Designing a minibinder against a Biomphalaria EF-hand protein

The target is an EF-hand domain-containing protein from Biomphalaria.

Target sequence: MFAYALLVCLPMLAISQPDLLATQEFDRFDVDLDGNIEPREVQQYFRRYDTNGDNEISRQEYRVEVESHHIHNQEVQRVLLRFFDEIDFNNDGILDQSDFNKFFANADANQNNLVNENEFTTYFHQLTGGPVVGPAVG

Starting binder: QSLEEYKEALEELFEAMKKFIKEKNEDGTESFADLMKERLENADDLEVYDRILYSNERILKYLEKKYEDTKEIEEAFKRAKEARAKQ

All structures here are modelled, and every effect on binding is predicted from them rather than measured.

1. The template, meaning the best design so far, is at first the starting binder. Consider T29W+R39M+Y62H. Binder T29 grazes target L20 and Q24, R39 hydrogen-bonds to the target's D27 backbone and rests on its L33, and Y62 lies against target Q17 and L20. When you put these changes into the binder, predicted affinity falls. No reliable bound arrangement emerges, so lost R39 and Y62 contacts are only a possible cause.

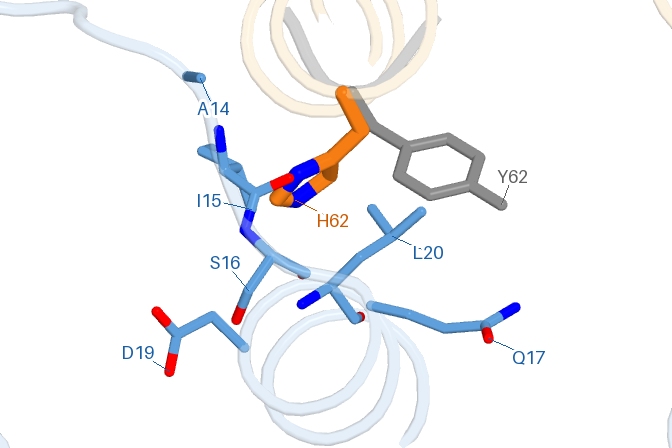
Y62H overlaid on the template's pose near target Q17 and L20, with the old side chain gray, the new one orange and target residues blue. Only one of the repeated predictions is pictured each time, with dashes for its possible hydrogen bonds; some don't hold up in repeat predictions, and the text doesn't count them.

2. In G28L+V48A, the binder's loop glycine lightly touches target R28, H69 and H70, and its helix 3 valine brushes target D32 and L33. For this variant, modelled binding probably deteriorates. The binder cannot be placed with confidence, and this pair alone cannot tell us which change is responsible.

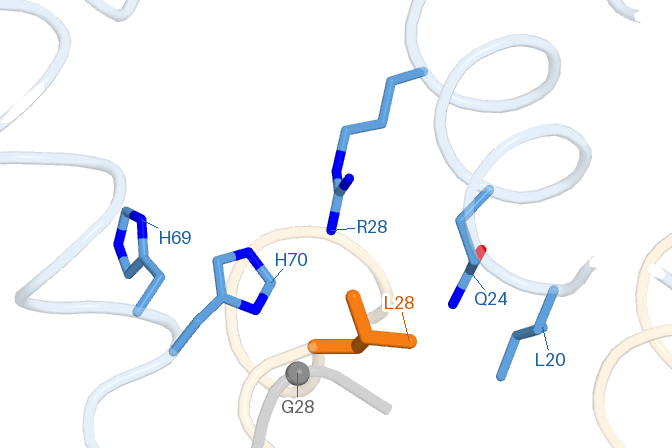
G28L beside target L20, Q24, R28, H69 and H70.

3. K61I+Y62S+K65M alters helix 3, where K61 grazes target I15, Y62 covers target Q17 and L20, and K65 has no lasting partner. When these changes enter the template, binding is predicted to weaken. The binder's position is again uncertain. Losing the aromatic ring may matter, since serine cannot cover the same surface.

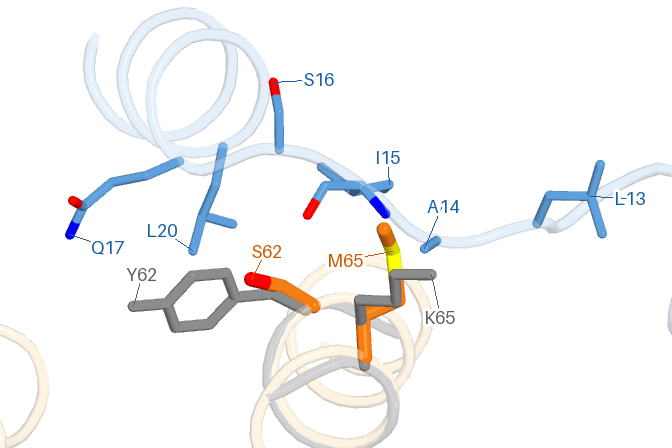
K65M and Y62S overlaid on the template's pose near target A14, I15, Q17 and L20.

4. Now take G28L alone, replacing the glycine that skims target R28, H69 and H70. When you put it into the binder, predicted affinity rises, and this variant becomes the template. The leucine nestles against target Q17, L20, L21, Q24 and V76, while binder Y54 gains contact with target L7. Covering a largely hydrophobic patch probably explains the gain. By comparison, V48A appears to be the liability in variant 2.

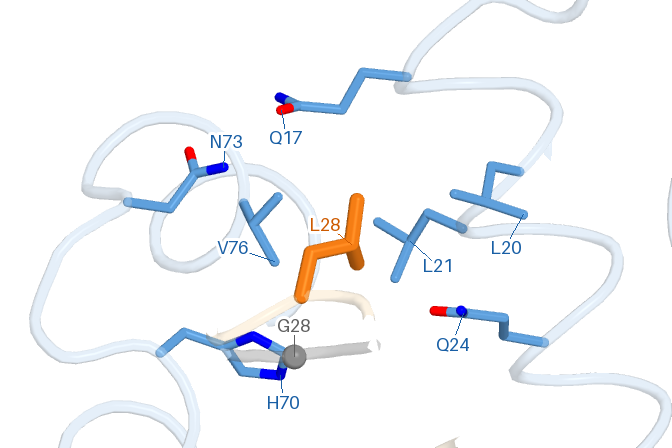
G28L among target Q17, L20, L21, Q24 and V76.

5. In A33V+K37M+K61T, the first two positions lie in helix 2 without stable target contacts, and K61 now rests on target M12. For this variant, modelled binding probably improves, and all three changes carry forward. T61 still meets target M12, V33 and M37 find no partner, and binder Y54 leaves target L7. These contacts do not explain the gain.

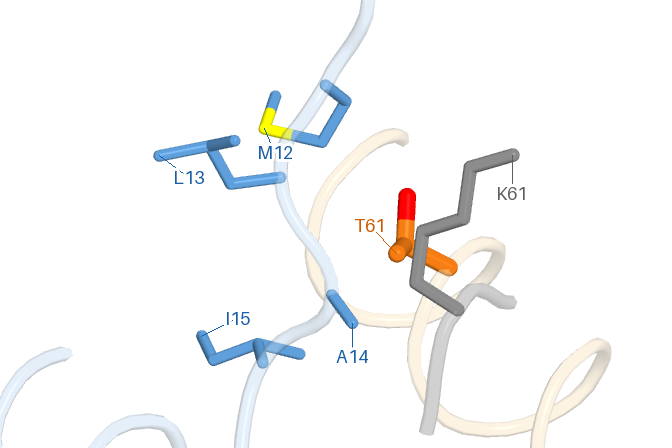
K61T near target M12, L13, A14 and I15.

6. R39D+R58A replaces two arginines. R39, in helix 2, hydrogen-bonds to the target backbone at D27, R28 and D30 and lies over target V31 and L33. R58, in helix 3, touches target M12, I15 and T23 and forms a salt bridge with target E117. When the pair is introduced, predicted binding is greatly weakened, and no dependable pose remains. Plausibly both changes hurt: aspartate cannot donate hydrogen bonds to backbone carbonyls, and alanine cannot pair with glutamate.

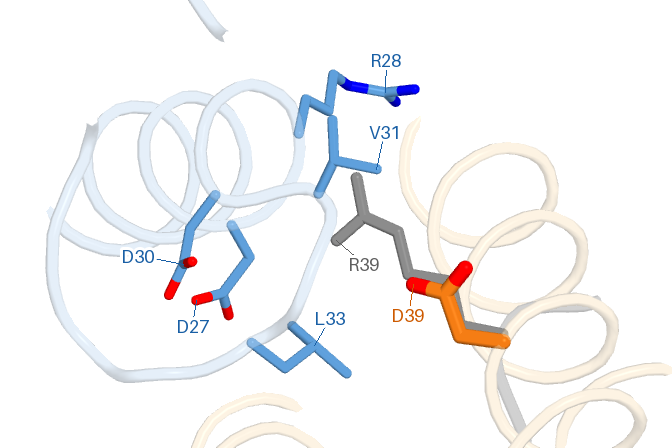
R39D overlaid on the template's pose beside target D27, R28, D30, V31 and L33.

7. Next comes F32Y+D45K+Y54E+K65Q. F32, in helix 2, sits against target Q24, D27 and R28. Binder D45 has no steady partner, Y54 touches target M12, and K65 grazes target A14 and I15. With these changes in the binder, predicted affinity rises, giving a new template. Y32 stays against target Q24 and D27 and hydrogen-bonds to the latter, while Q65 rests on target A14 and bonds to the target's I15 backbone. K45 and E54 make no stable contact, and binder R51 loses target F26, L33 and E117. The new hydrogen bonds may outweigh those losses, though no single change can be credited.

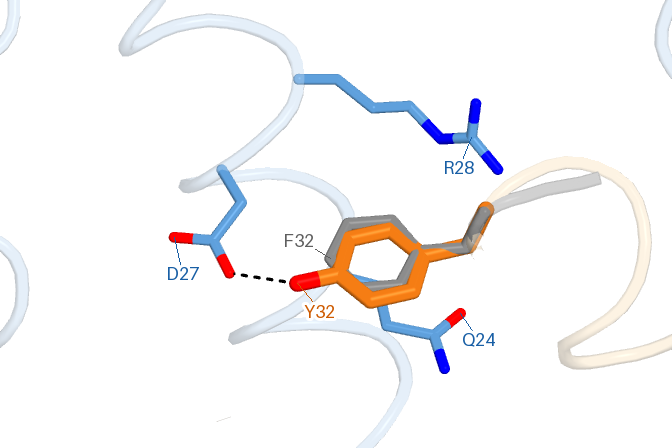
F32Y beside target Q24, D27 and R28.

8. L28G+T29A+Q65N changes the leucine on target Q17, L20, L21 and V76, the threonine brushing target L20 and Q24, and the glutamine at target A14 and I15. For this variant, modelled binding probably deteriorates sharply. The binder shifts, with G28 and A29 making backbone-to-backbone hydrogen bonds to target H69 and V137, respectively. N65 only grazes target Q17, and binder R58 and T61 leave target I15. The new bonds seem a poor exchange for the lost packing.

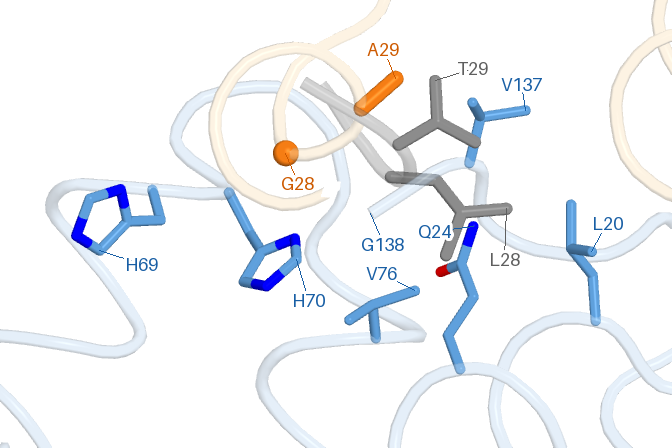
L28G and T29A with target L20, Q24, H69, V76 and V137.

9. In N25F+D27N+L35V+E54P, binder N25 rests on target H72, and binder D27 lies along the target's H69 to H72 stretch, hydrogen-bonding to it. L35 touches target R28, and E54 has no lasting contact. When these changes enter the template, predicted binding is much weaker, with no trustworthy pose. Proline may distort helix 3, or the binder's altered loop may fit the target's histidines poorly.

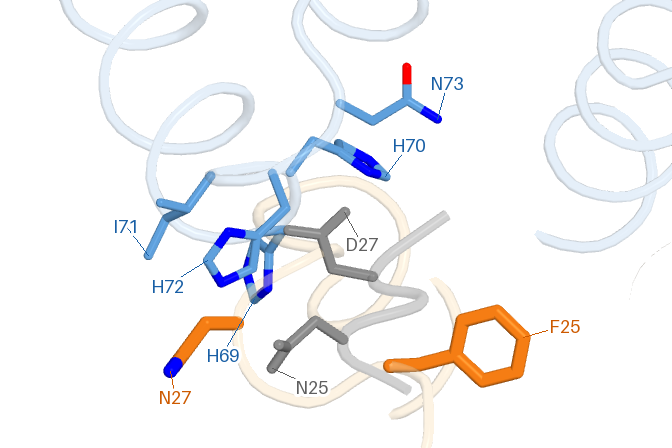
Binder D27N and N25F overlaid on the template's pose near target H69, H70, I71 and H72.

10. E57R+E64M replaces two helix 3 glutamates, neither in steady contact with the target. When you put the pair into the binder, predicted affinity rises, and both changes are kept. R57 just reaches target L13, and M64 has no stable partner, so contacts explain little. Removing negative charge may suit this acidic target.

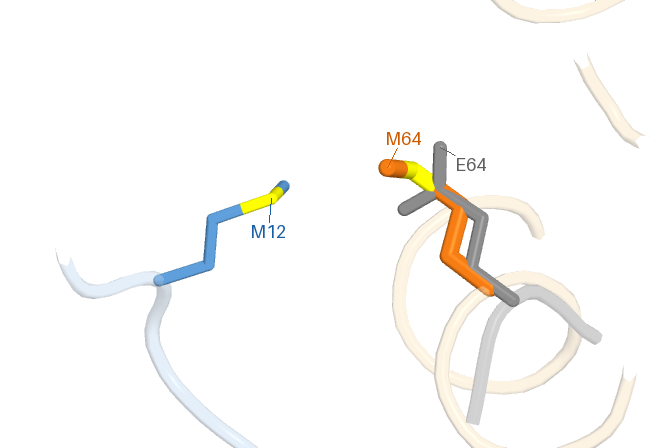
E64M shown with target M12.

11. L28G+T29A revisits the leucine lying on target Q17, L20 and L21 and the threonine skimming target L20 and Q24, this time retaining binder Q65. For this variant, modelled binding probably deteriorates severely. The pose shifts again, with backbone bonds to target H69 and V137. A large loss therefore does not require Q65N. Given variant 4, removing the leucine is the likeliest cause, although T29A may contribute.

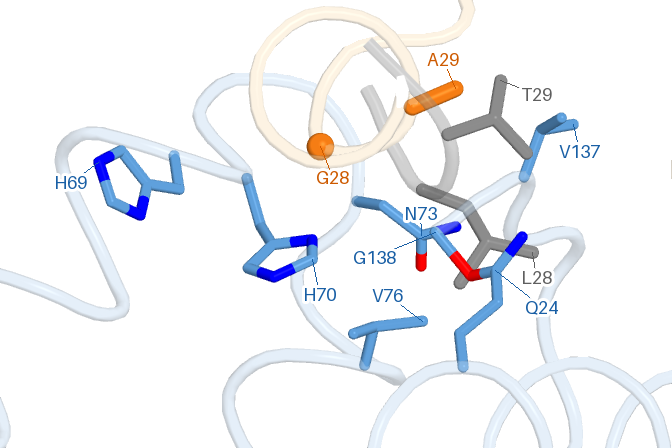
L28G and T29A with target Q24, H69, V76 and V137.

12. In R39M+R51D+E74D, R39 bonds to the target backbone at D27 and R28 and covers target V31 and L33. R51 forms a salt bridge with target D27, and E74, in helix 4, has no steady partner. When the changes are introduced, predicted binding is greatly weakened, and the binder has no convincing placement. Methionine cannot supply arginine's hydrogen bonds, and D51 probably repels target D27.

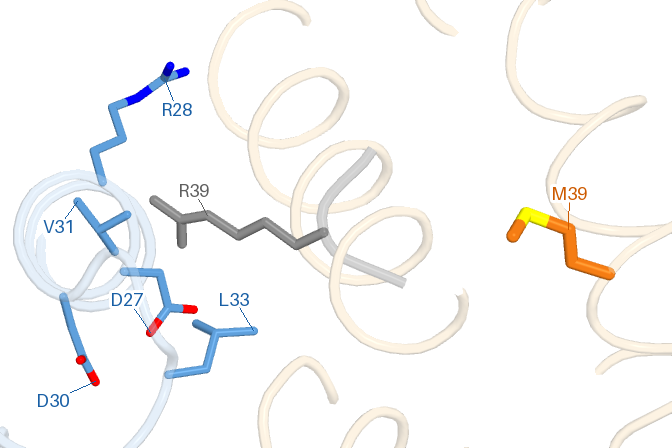
R39M overlaid on the template's pose beside target D27, R28, V31 and L33.

13. E11R+E47H replaces glutamates in helices 1 and 3, both without lasting target contacts. With this pair in the binder, predicted affinity rises, and the variant becomes the template. H47 brushes target L33, binder V48 loses its packing there, and R11 finds no partner. The contacts offer no clear reason, but as in variant 10, a less negative binder may be repelled less.

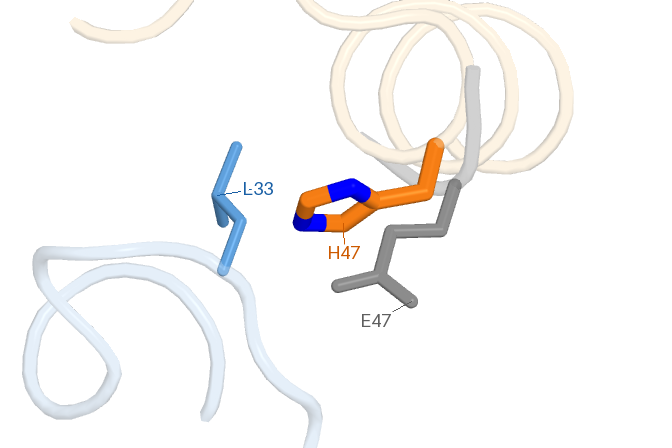
E47H beside target L33.

14. In D27A+I52V+R57V, binder D27 rests on target H70 and H72 and hydrogen-bonds along that loop. I52 grazes target L33, and R57 now has no steady contact. For this variant, modelled binding probably deteriorates. A27 merely skims target N73, and neither valine engages. Binder S31 trades target H69 for Q24, and R51 loses its bonds to target D30 and L33. Losing the aspartate's hold on the loop backbone is a reasonable explanation, though it is not tested alone.

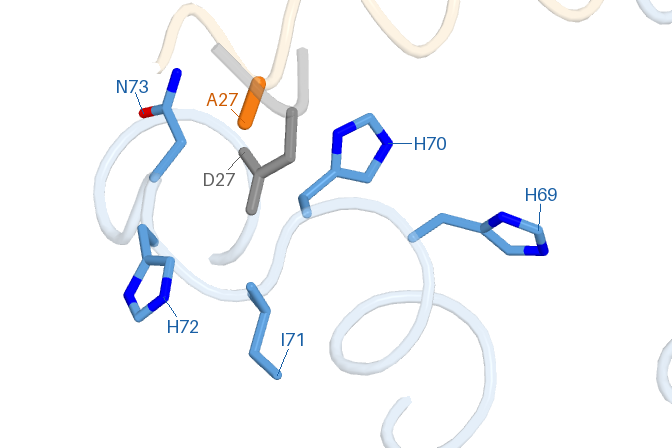
Binder D27A beside target H69, H70, I71, H72 and N73.

15. D44E+S55V changes a loop aspartate with no stable contact and a helix 3 serine that lightly touches target D27. When the pair enters the template, predicted binding is much weaker. E44 remains unengaged, V55 grazes target L33, and binder R51 loses its bond to that leucine's backbone. A branched, nonpolar residue may fit poorly near target D27, but these modest differences do not account for so large a loss.

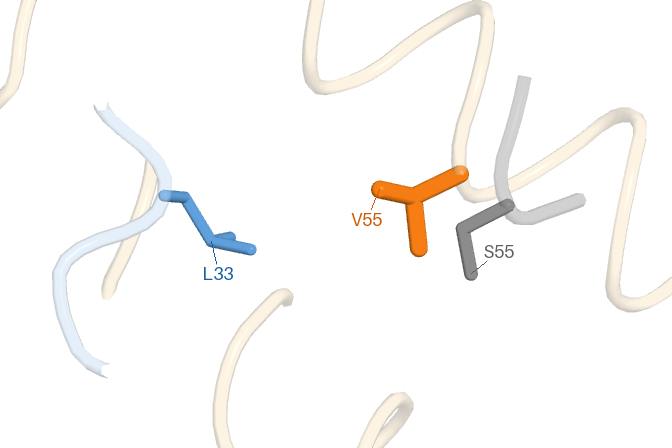
S55V near target L33, with the template overlaid on the variant's pose.

16. In Y32T+I59Y+Y62S+Q65I, Y32 lies on target Q24 and bonds to target D27, while I59 brushes target L20 and Q24. Y62 covers target Q17 and L20, bonding to the former, and Q65 holds target A14 and I15. When you put these changes into the binder, predicted affinity falls steeply. In a shifted pose, T32 bonds to target R28, and Y59 spreads over target L20, T23 and Q24 and bonds to target D27. S62 keeps only target L20, I65 disengages, and the binder's loop loses packing on target Q17 and H72. The new contacts apparently cannot make up for those displaced.

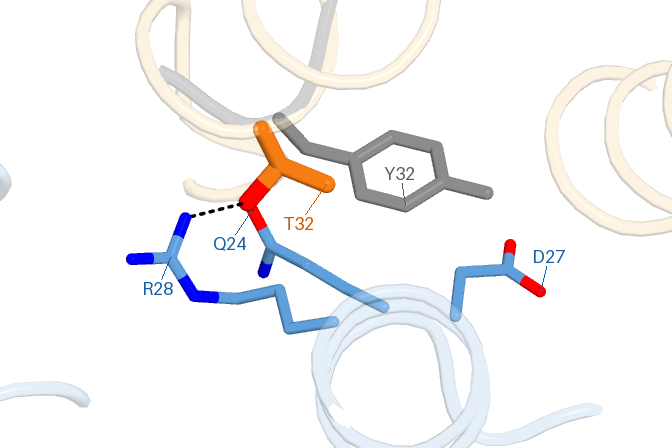
Y32T beside target Q24, D27 and R28.

17. Y32R replaces only the tyrosine that lies against target Q24 and D27 and hydrogen-bonds to the aspartate. For this variant, modelled binding probably deteriorates sharply. Yet R32 forms a salt bridge with target D27 and hydrogen bonds with target L20, T23 and Q24. Elsewhere, binder S31 leaves target H69, and T61 leaves target A14. A flexible, charged side chain may cost more to immobilize and strip of water than these bonds repay, whereas a rigid ring offers a ready packing surface.

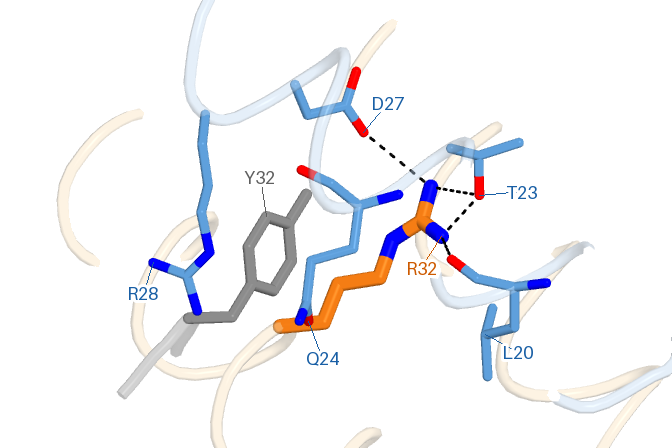
Y32R among target L20, T23, Q24, D27 and R28.

The best design overall is variant 13, predicted to bind far better than the start and modelled with a confident interface. It carries E11R+G28L+F32Y+A33V+K37M+D45K+E47H+Y54E+E57R+K61T+E64M+K65Q.

Final binder: QSLEEYKEALRELFEAMKKFIKEKNEDLTESYVDLMMERLENADKLHVYDRILESNRRILTYLMQKYEDTKEIEEAFKRAKEARAKQ

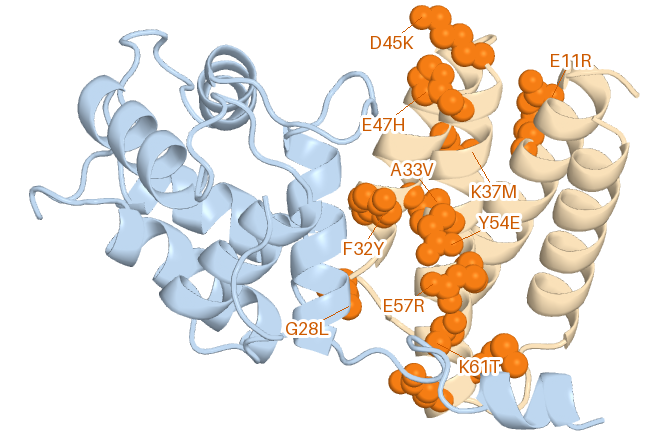
The final complex, with the target pale blue, the binder pale orange and side chains that differ from the start as orange spheres.

What does this target want from a binder? The predictions favor a hydrophobic leucine at binder position 28, covering target L20, L21 and V76, and an aromatic ring at 32, where tyrosine also bonds to target D27. These positions have the clearest evidence because each is changed alone.

The remaining preferences are inferred from contacts and combined changes. The models favor arginines at binder positions 39, 51 and 58: the first for the target backbone at D27 and R28, the second for target D27 and D30, and the third for target E117. Around them, they favor aspartate at 27 for the target's H70 to H72 loop, tyrosine at 62 for target Q17 and L20, and glutamine at 65 for the target's I15 backbone. Binder L35, M36 and T61 add packing, and shedding glutamates outside the interface appears helpful.

The predictions argue against glycine at binder position 28, arginine at 32, and acidic or nonpolar replacements for the interface arginines. They also suggest caution with proline in helix 3 and with changes to binder V48 or S55, where even a light contact does not mean a residue is free to vary.